The target was the cathepsin propeptide inhibitor domain-containing protein from Diabrotica.

Target sequence: MFYKYFLVFFAVYVMANAIALNDQEQFAEFKQKFQKSYESPEEDKNRFKIFQENLRKIEEHNKKYEKGETTYTMGINQFSDMSPEEWANKNHGYRPRPNHQ

Starting nanobody, numbered sequentially along its chain: EVQLVESGGRLVRTGGSLRLSCAASGFNVGTFTMGWFRQAPGKEREVVAAISSSDGSTTHASFVKGRFTISRDNAKNTVYLQMNSLKPEDTAVYYCAAVDGEDPENFIFAAYWGQGTQVTVSS

Predicted starting complex, target first:
Amino acid sequence: MFYKYFLVFFAVYVMANAIALNDQEQFAEFKQKFQKSYESPEEDKNRFKIFQENLRKIEEHNKKYEKGETTYTMGINQFSDMSPEEWANKNHGYRPRPNHQ
Amino acid sequence: EVQLVESGGRLVRTGGSLRLSCAASGFNVGTFTMGWFRQAPGKEREVVAAISSSDGSTTHASFVKGRFTISRDNAKNTVYLQMNSLKPEDTAVYYCAAVDGEDPENFIFAAYWGQGTQVTVSS
């Protein structure tokens, strides 16, 4: 009688573990490709968390692309371990200028 | 299929000038924010200049100090980087990138990059 709920929970559990393993594999590949060297295990864990957040944004956007709701895709690049705030801070010397100069 | 192809990189002497081209296919350069980046050996890739999709406004990194100018030609679907007063420190592979939207911060998600063109500035 309740095996229907058991199958749903089991499928969700298997999916969650597959996603986590896939994220770990993508992060390892990212670090190798862009030669990332983090100073500590704590920093590596924090960078992985940021990388996962960016992955979800990329995946969410690319689903909209598949539906025809956008005209471009997003992807992993050398900045994928950065938050938007960190990106802005590190590019501080790069500042938009007013067009009316 | 979206493609970006950089060209025009070569060896030039200090004080020389060079124009890089980024030819796009599969989208219109006028509807995307386009950027030039560079990467020297052992360094991280850095933004050089960008041109906004919305109003064509341009931004340039402070280290170029007016020596480089980004522009685009919508009829040729091409973005340019005019590089003047070149210095040995400008030696790098130059890359073109595209993102939809007005904000250059969107480059953290950019999926469309060219293969790069090598610029070498000799003393």
């Amino acid at each position: 009688m309740f095996y229907k709920y058991f199958l749903v929970f089991f499928a969700v559990y298997v999916m969650a573990n597959a996603i986590a393993l896939n994220d770990q594999e993508q992060f390892a590949e990212f670090k190798q490709k862009f030669q990332k060297s983090y100073e500590s295990p704590e920093e590596d864990k924090n960078r992985f968390k940021i990388f996962q957040e960016n992955l979800r944004k990329i995946e969410e956007h690319n689903k909209k692309y598949e539906k025809g709701e956008t005209t471009y895709t997003m992807g992993i690049n050398q900045f994928s371990d950065m938050s938007p705030e960190e990106w802005a801070n590190k590019n501080h010397g790069y500042r938009p200028r007013p067009n009316h100069q | 299929e979206v493609q970006l192809v950089e060209s025009g990189g070569r060896l030039v002497r200090t004080g020389g000038s060079l124009r890089l081209s980024c030819a796009a296919s599969g989208f219109n350069v006028g509807t995307f924010t386009m950027g030039w980046f560079r990467q020297a050996p052992g360094k991280e890739r850095e933004v050089v200049a960008a041109i906004s999709s919305s109003d064509g406004s341009t931004t340039h990194a402070s280290f170029v100090k007016g020596r480089f100018t980004i522009s685009r030609d919508n009829a040729k679907n091409t973005v340019y980087l005019q590089m003047n007063s070149l210095k040995p420190e400008d030696t790098a592979v130059y890359y073109c990138a595209a993102v939809d939207g007005e904000d250059p911060e969107n480059f953290i998600f950019a999926a469309y990059w060219g293969q790069g063109t090598q610029v070498t500035v000799s003393s």

All structures and binding effects described here were computed, and none was measured.

## Design 1: D55T/I108N/A110H

In the nanobody's CDR3, I108 lay against target F79, P84 and W87, and the backbones of I108 and A110 both hydrogen-bonded to target N77. D55, in CDR2, had no consistent partner. With D55T/I108N/A110H, predicted affinity was lower, and the starting sequence remained the current lead. The variant could not be placed reliably on the target. Putting polar asparagine in a hydrophobic patch was a plausible cause, but the three changes could not be separated.

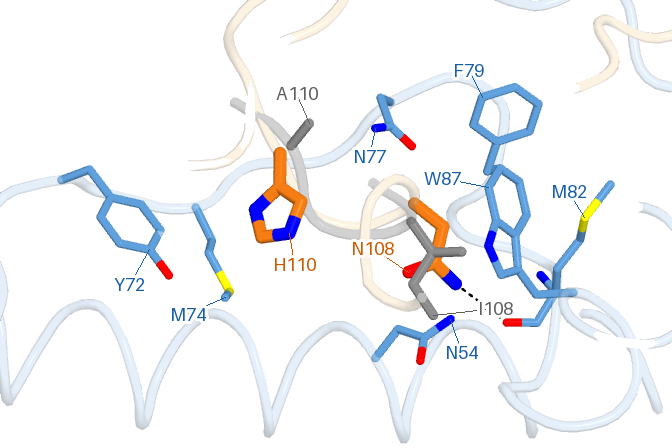
I108N and A110H near target N77, F79 and W87, with old side chains in gray, new ones in orange and target residues in blue. The close-ups each come from a single predicted structure, whose polar contacts are dashed; only those that persist from model to model count as bonds in the text.

## Design 2: A111Y

A111Y put a large aromatic ring where a methyl group in CDR3 had touched target M74. The design underperformed the current lead in silico. No dependable binding geometry emerged, but the result suggested that there was too little room beside M74 for tyrosine.

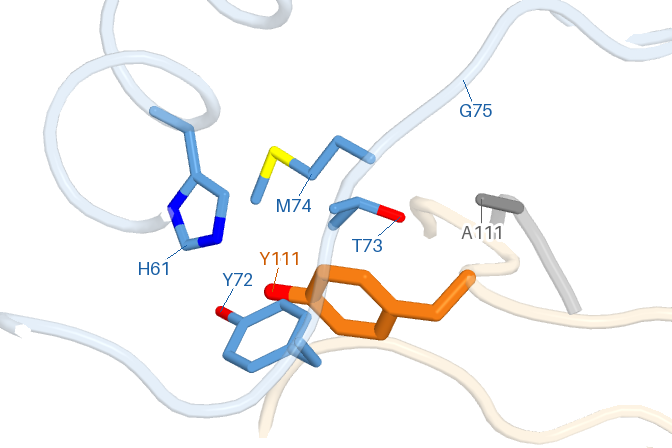
A111Y laid onto the earlier design's pose, beside target Y72, T73, M74 and G75.

## Design 3: A50G/D100G/Y112P

A50 in CDR2 only grazed target Y94. In CDR3, D100 and Y112 both leaned on target Y72, and Y112 also hydrogen-bonded to target T73. Predicted binding was weaker after A50G/D100G/Y112P, and the bound arrangement was uncertain. Proline restricts the backbone and lacks an amide hydrogen, so it may have distorted the end of CDR3, although this design could not assign the loss to any one change.

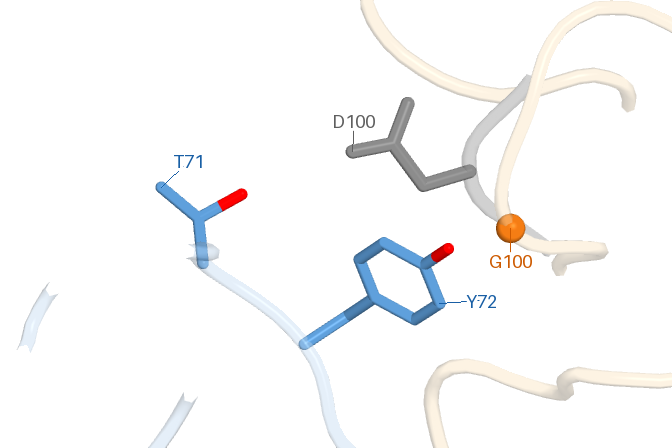
D100G laid onto the earlier design's pose, beside target T71 and Y72.

## Design 4: I108E

I108E introduced an acid where the nanobody's isoleucine met target F79, P84 and W87. Predicted affinity fell relative to the current lead. The model offered no trustworthy contacts, but a likely reason was the cost of stripping water from a carboxylate among nonpolar side chains.

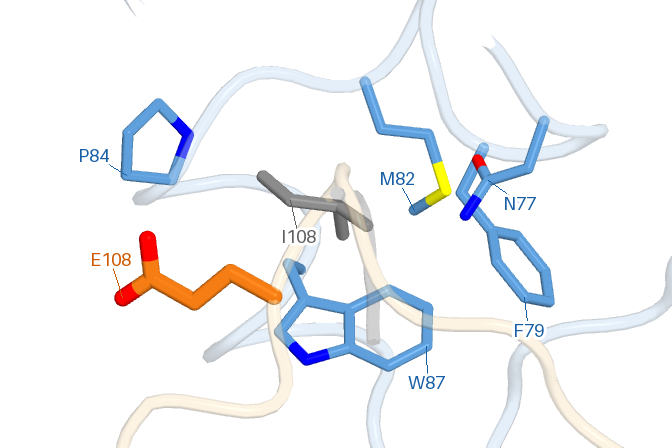
I108E among target N77, F79, M82, P84 and W87.

## Design 5: D100G

D100G, now made alone, removed the CDR3 aspartate side chain that rested on target Y72. Predicted affinity rose sharply, and this design became the current lead.

G100 scarcely reached Y72, but the framework gained contacts, V47 with target W87 and W113 with target Q78. Glycine may have relieved an unfavorable placement of charge beside the aromatic ring, or let the loop settle more comfortably. The loss in design 3 therefore probably arose from A50G, Y112P or both.

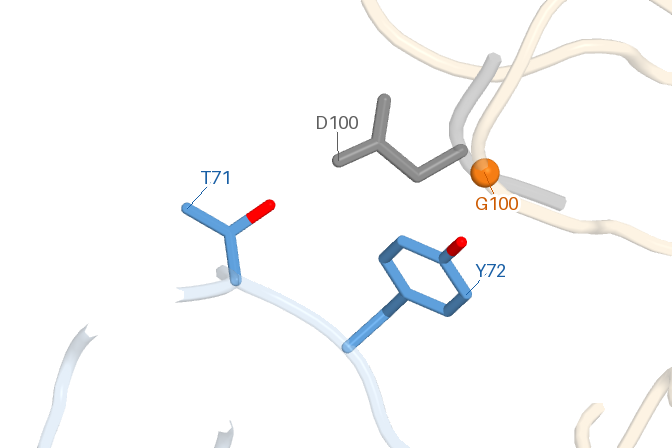
D100G next to target T71 and Y72.

## Design 6: E105G/F107P/I108L

With G100 carried forward, E105G/F107P/I108L altered three CDR3 residues that touched target W87. E105 and I108 also met target P84, I108 reached target F79, and the backbones of F107 and I108 bonded to target N77. The combination was predicted to be severely damaging. It gave no credible complex, perhaps because a flexible glycine and a rigid proline reshaped the loop. The leucine's own effect remained unknown.

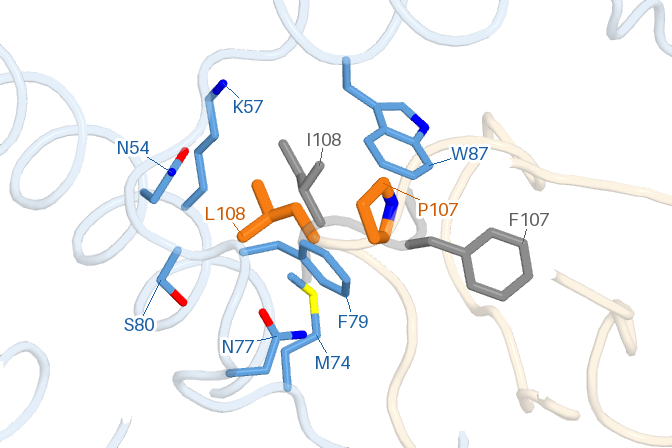
I108L and F107P near target N77, F79 and W87.

## Design 7: Y112N

Y112N shortened the CDR3 residue that lay against target Y72 and hydrogen-bonded to target T73. The change was predicted to be tolerated, with binding about level with the current lead, and it was not carried forward. N112 made only glancing contact with T73. The tyrosine's interactions thus appeared dispensable, though the contacts did not show what made up for them.

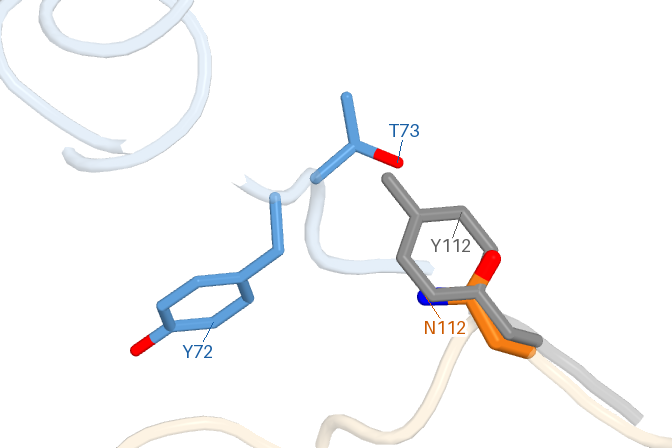
Y112N beside target Y72 and T73.

## Design 8: Y112A

Y112A cut the same tyrosine, the partner of target Y72 and T73, back to a methyl group. Predicted binding was far weaker than for the current lead, and the nanobody had no well-defined position. Loss of the ring could not explain this by itself, since asparagine had been tolerated. A polar side chain of suitable size may have supported the local loop structure in a way that alanine could not.

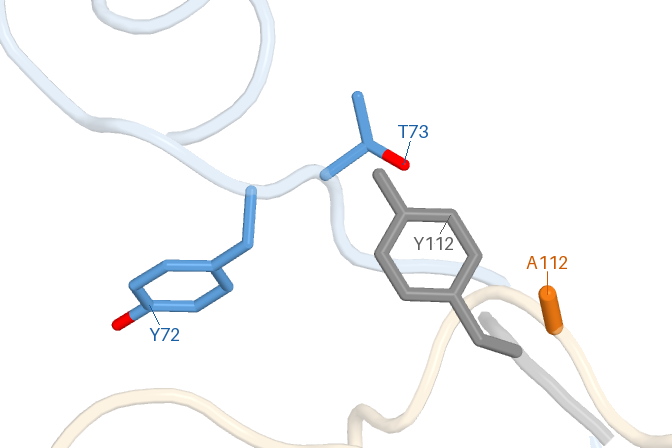
Y112A beside target Y72 and T73.

## Design 9: F107W/F109Q/A111L

Nanobody F109 nestled against target N54, K57, I58 and M74 while pairing its backbone with target G75. On either side, F107 met target N77 and W87, and A111 met M74. F107W/F109Q/A111L underperformed the current lead by a wide margin in silico, leaving no reliable interface to inspect. Glutamine may have filled the aromatic site poorly, or the two enlarged neighbors may have crowded the loop.

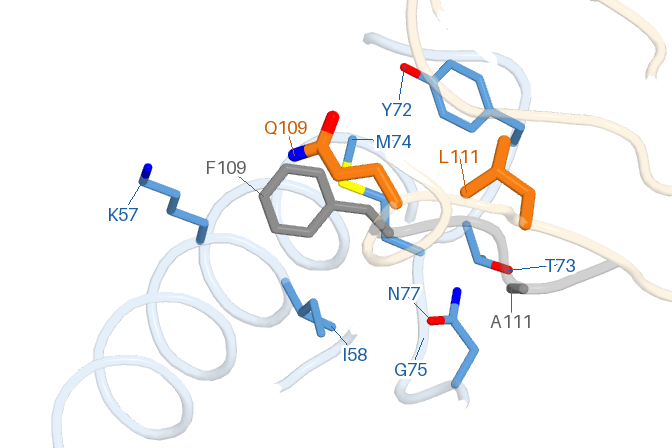
F109Q and A111L laid onto the earlier design's pose, near target K57, I58, M74 and G75.

## Design 10: V99G/I108K/A111D

V99G/I108K/A111D removed a CDR3 valine that brushed target Y72. It also placed charges at I108, which faced target F79, P84 and W87, and at A111, which faced target M74. Predicted affinity fell steeply, and the binding mode was unresolved. Charging two nonpolar contacts was a likely cause, though added flexibility from glycine could have contributed.

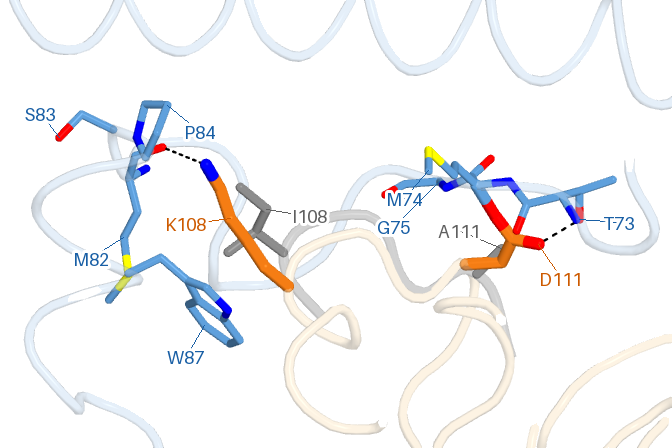
I108K and A111D near target M74, P84 and W87.

## Design 11: A110L

A110L enlarged a CDR3 residue whose contact was a backbone hydrogen bond to target N77. This single change was predicted to be highly damaging, and no convincing complex resulted. Leucine has the same backbone groups as alanine, so its bulk probably kept the loop from taking the shape that the bond required.

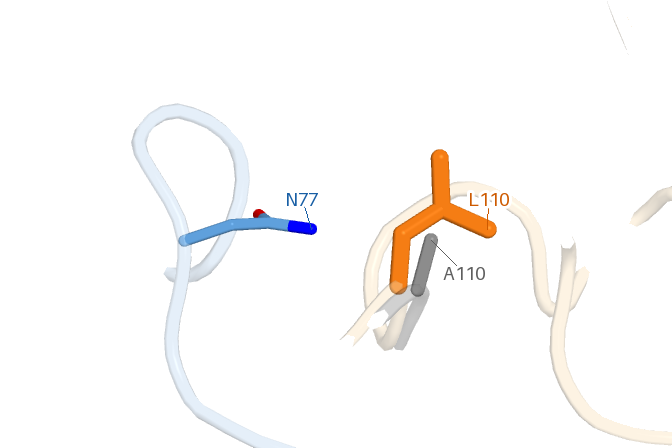
A110L next to target N77.

## Design 12: P104E/E105D/Y112R

In CDR3, P104 rested on target Y94, E105 on target P84 and W87, and Y112 engaged target Y72 and T73. With P104E/E105D/Y112R, predicted affinity was much lower than that of the current lead. E104, D105 and R112 merely skimmed target Y94, W87 and T73, respectively. The loss probably reflected looser packing across these sites, perhaps compounded by giving up proline's rigidity.

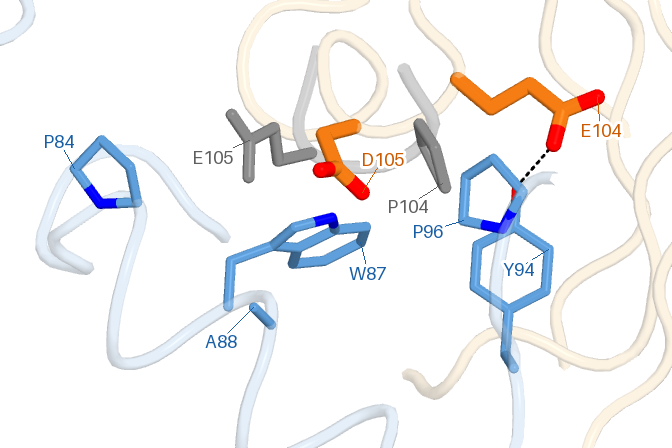
E105D and P104E near target P84, W87 and Y94.

## Design 13: G100E/I108V/A111M

G100E/I108V/A111M restored an acid where G100 lightly touched target Y72, trimmed the isoleucine facing target F79, P84 and W87, and lengthened the alanine beside target M74. Predicted binding was much weaker.

Some contacts nevertheless grew: E100 hydrogen-bonded to Y72, M111 spread across target T73, M74 and G75, and nanobody F109 reached P84. Meanwhile V108 lost P84, nanobody E105 lost W87, and framework W113 lost target Q78. The added contacts may have come at the price of a poorer overall fit, but they did not reveal which change was responsible.

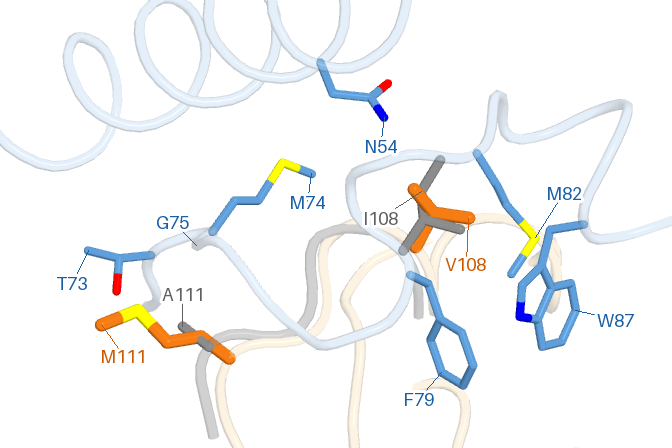
I108V and A111M among target T73, M74, G75, F79 and W87.

## Design 14: F107L

F107L replaced a CDR3 phenylalanine that leaned on target W87 and bonded through its backbone to target N77. The design greatly underperformed the current lead in silico. L107 hardly reached either partner, and new contacts from nanobody V99 and G100 to target Y72 did not compensate. Hydrophobicity alone seemed insufficient, and the flat ring may have helped hold the backbone against N77.

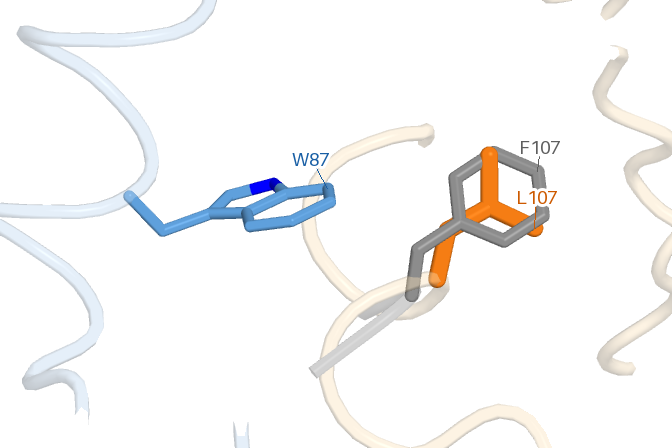
F107L beside target W87.

## Design 15: I108K

I108K, previously part of design 10, was now the only change, at the CDR3 position facing target F79, P84 and W87. Predicted affinity fell far below that of the current lead.

K108 kept the backbone bond to target N77 and the contact with W87, but lost F79 and P84 and lay close to target K57. Framework V47 and W113 also lost the contacts gained in design 5. Repulsion between the lysines probably added to the cost of poorer hydrophobic packing.

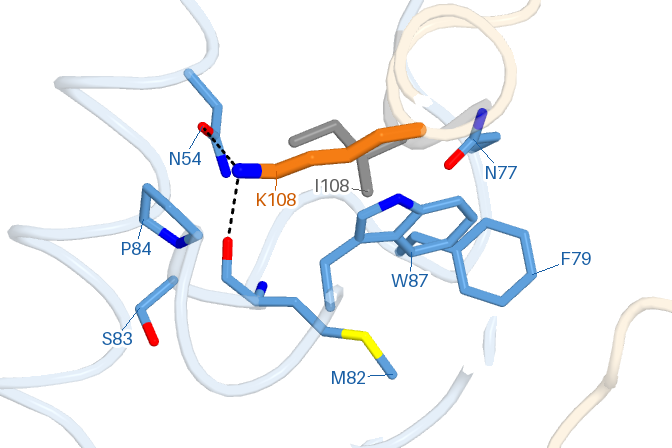
I108K among target N77, F79, P84 and W87.

## Design 16: T59F/E105L/F109W

T59 in CDR2 lay along target Y94, R95 and P96. In CDR3, E105 touched target P84 and W87, and F109 occupied the site formed by target N54, K57, I58 and M74. T59F/E105L/F109W was predicted to be advantageous, and it became the current lead, with G100 retained.

W109 preserved the phenylalanine's contacts, including the backbone bond to target G75, while adding a hydrogen bond to N54 and contact with P84. L105 spanned P84, W87 and Y94, whereas F59 touched only Y94. Elsewhere, nanobody E102 gained a salt bridge to target R97, D103 hydrogen-bonded to Y94, and framework R45 exchanged packing against target Q78 for a backbone hydrogen bond. Nanobody F107 and I108 lost their packing with target W87 and F79, respectively.

Tryptophan offers a broader ring and a hydrogen-bond donor, and leucine suits nonpolar surroundings better than glutamate. Either could have helped, as could F59, but none was tested alone.

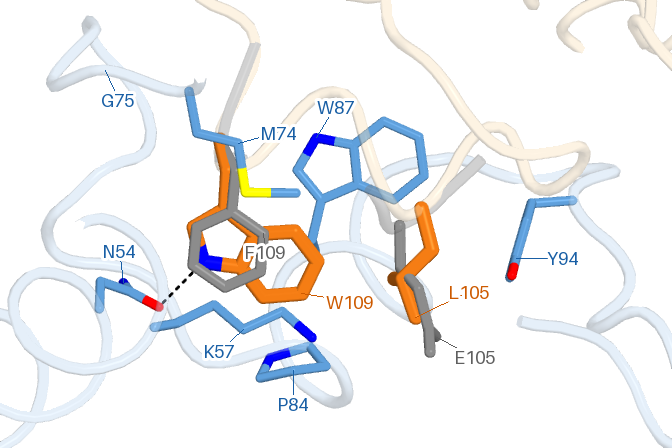
F109W and E105L among target N54, K57, M74, P84, W87 and Y94.

## Design 17: I108T

In the new current lead, I108 still touched target P84 and W87 and bonded through its backbone to target N77. I108T kept a branched side chain but made it smaller and more polar. Predicted binding was far weaker, with no dependable placement on the target. Together with the glutamate and lysine results, this suggested that the position needed a substantial nonpolar surface.

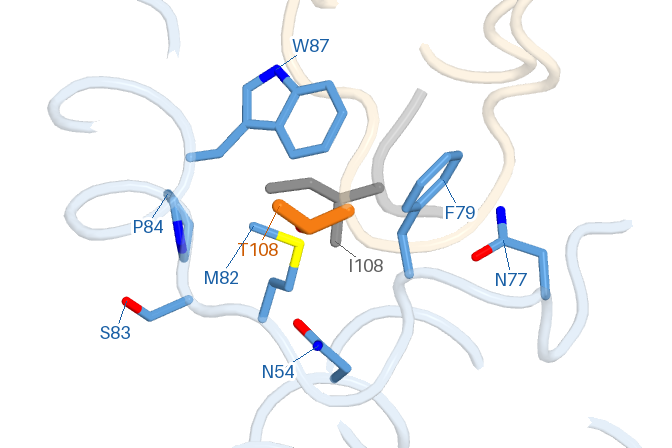
I108T near target N77, F79, P84 and W87.

## Design 18: S52G/E102D/L105F

S52G/E102D/L105F altered a CDR2 serine that grazed target R97, the CDR3 glutamate that formed a salt bridge with R97, and the leucine spanning target P84, W87 and Y94. The set was predicted to be strongly damaging.

Neither G52 nor D102 held a lasting contact, and F105 shifted to target W87 and A88. Nanobody F107 regained W87, but V47 lost it, and D103 lost its bond to Y94 and its packing with R97. The shorter acid or the bulkier ring may have drawn this stretch of CDR3 away from the target, though a role for G52 could not be excluded.

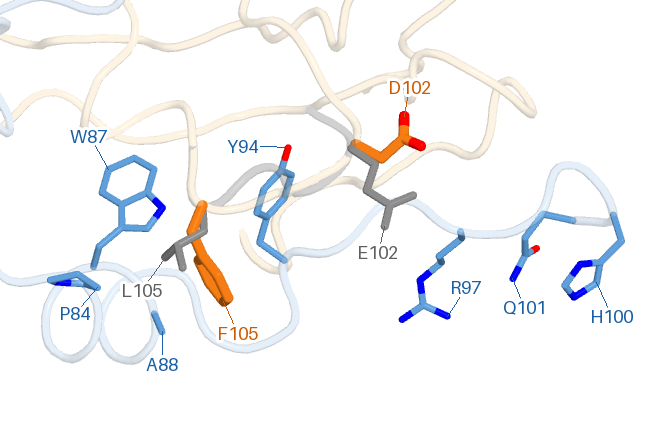
L105F and E102D near target W87, A88, Y94 and R97.

## Design 19: E102D/P104I/L105V

E102D/P104I/L105V again shortened the acid paired with target R97, while replacing the proline on target Y94 and the leucine on target P84, W87 and Y94. Predicted affinity was essentially unchanged, and the current lead was kept.

D102 lost the salt bridge but hydrogen-bonded to R97 and target H100. I104 touched W87 and Y94 and made a backbone bond to Y94, while V105 retained P84 and W87. These gains may have offset the losses, which included nanobody D103's contacts with R97 and H100 and framework R45's bond to target Q78.

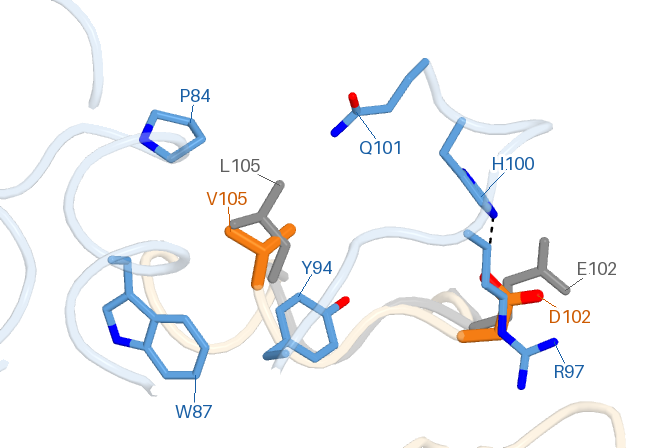
L105V and E102D near target P84, W87, R97 and H100.

## The final design and the target's preferences

Design 16 was the best overall. It carried T59F/D100G/E105L/F109W and far outperformed the starting nanobody in silico.

Final sequence: EVQLVESGGRLVRTGGSLRLSCAASGFNVGTFTMGWFRQAPGKEREVVAAISSSDGSTFHASFVKGRFTISRDNAKNTVYLQMNSLKPEDTAVYYCAAVGGEDPLNFIWAAYWGQGTQVTVSS

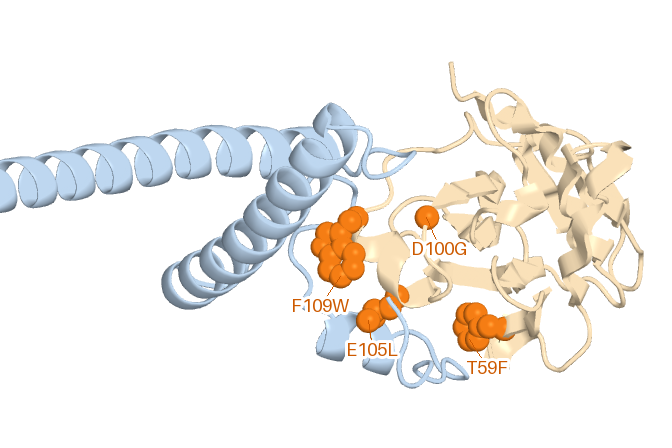
The whole final complex, with the target in pale blue, the nanobody in pale orange and side chains that differ from the start as orange spheres.

The predictions favored an interface carried by CDR3. The backbones of nanobody residues 107, 108 and 110 bonded to target N77, and that of 109 paired with target G75. The preferred side chains were phenylalanine at 107, isoleucine at 108, a large aromatic at 109 against target N54, K57, I58 and M74, and small alanines at 110 and 111.

Around this core, glycine at 100 was the only change predicted to be advantageous in isolation, and position 112 accepted tyrosine or asparagine. Evidence from combined changes supported an aliphatic residue at 105 against target P84 and W87, nonpolar residues at 59 and 104 against target Y94, and an acid at 102 within reach of target R97.

The changes to avoid, according to the predictions, were polar or charged residues at 108, bulk at 110 or 111, leucine at 107, alanine at 112 and a return to aspartate at 100. Overall, they favored a closely fitted hydrophobic loop with its backbone hydrogen bonds intact and its charges placed near complementary partners.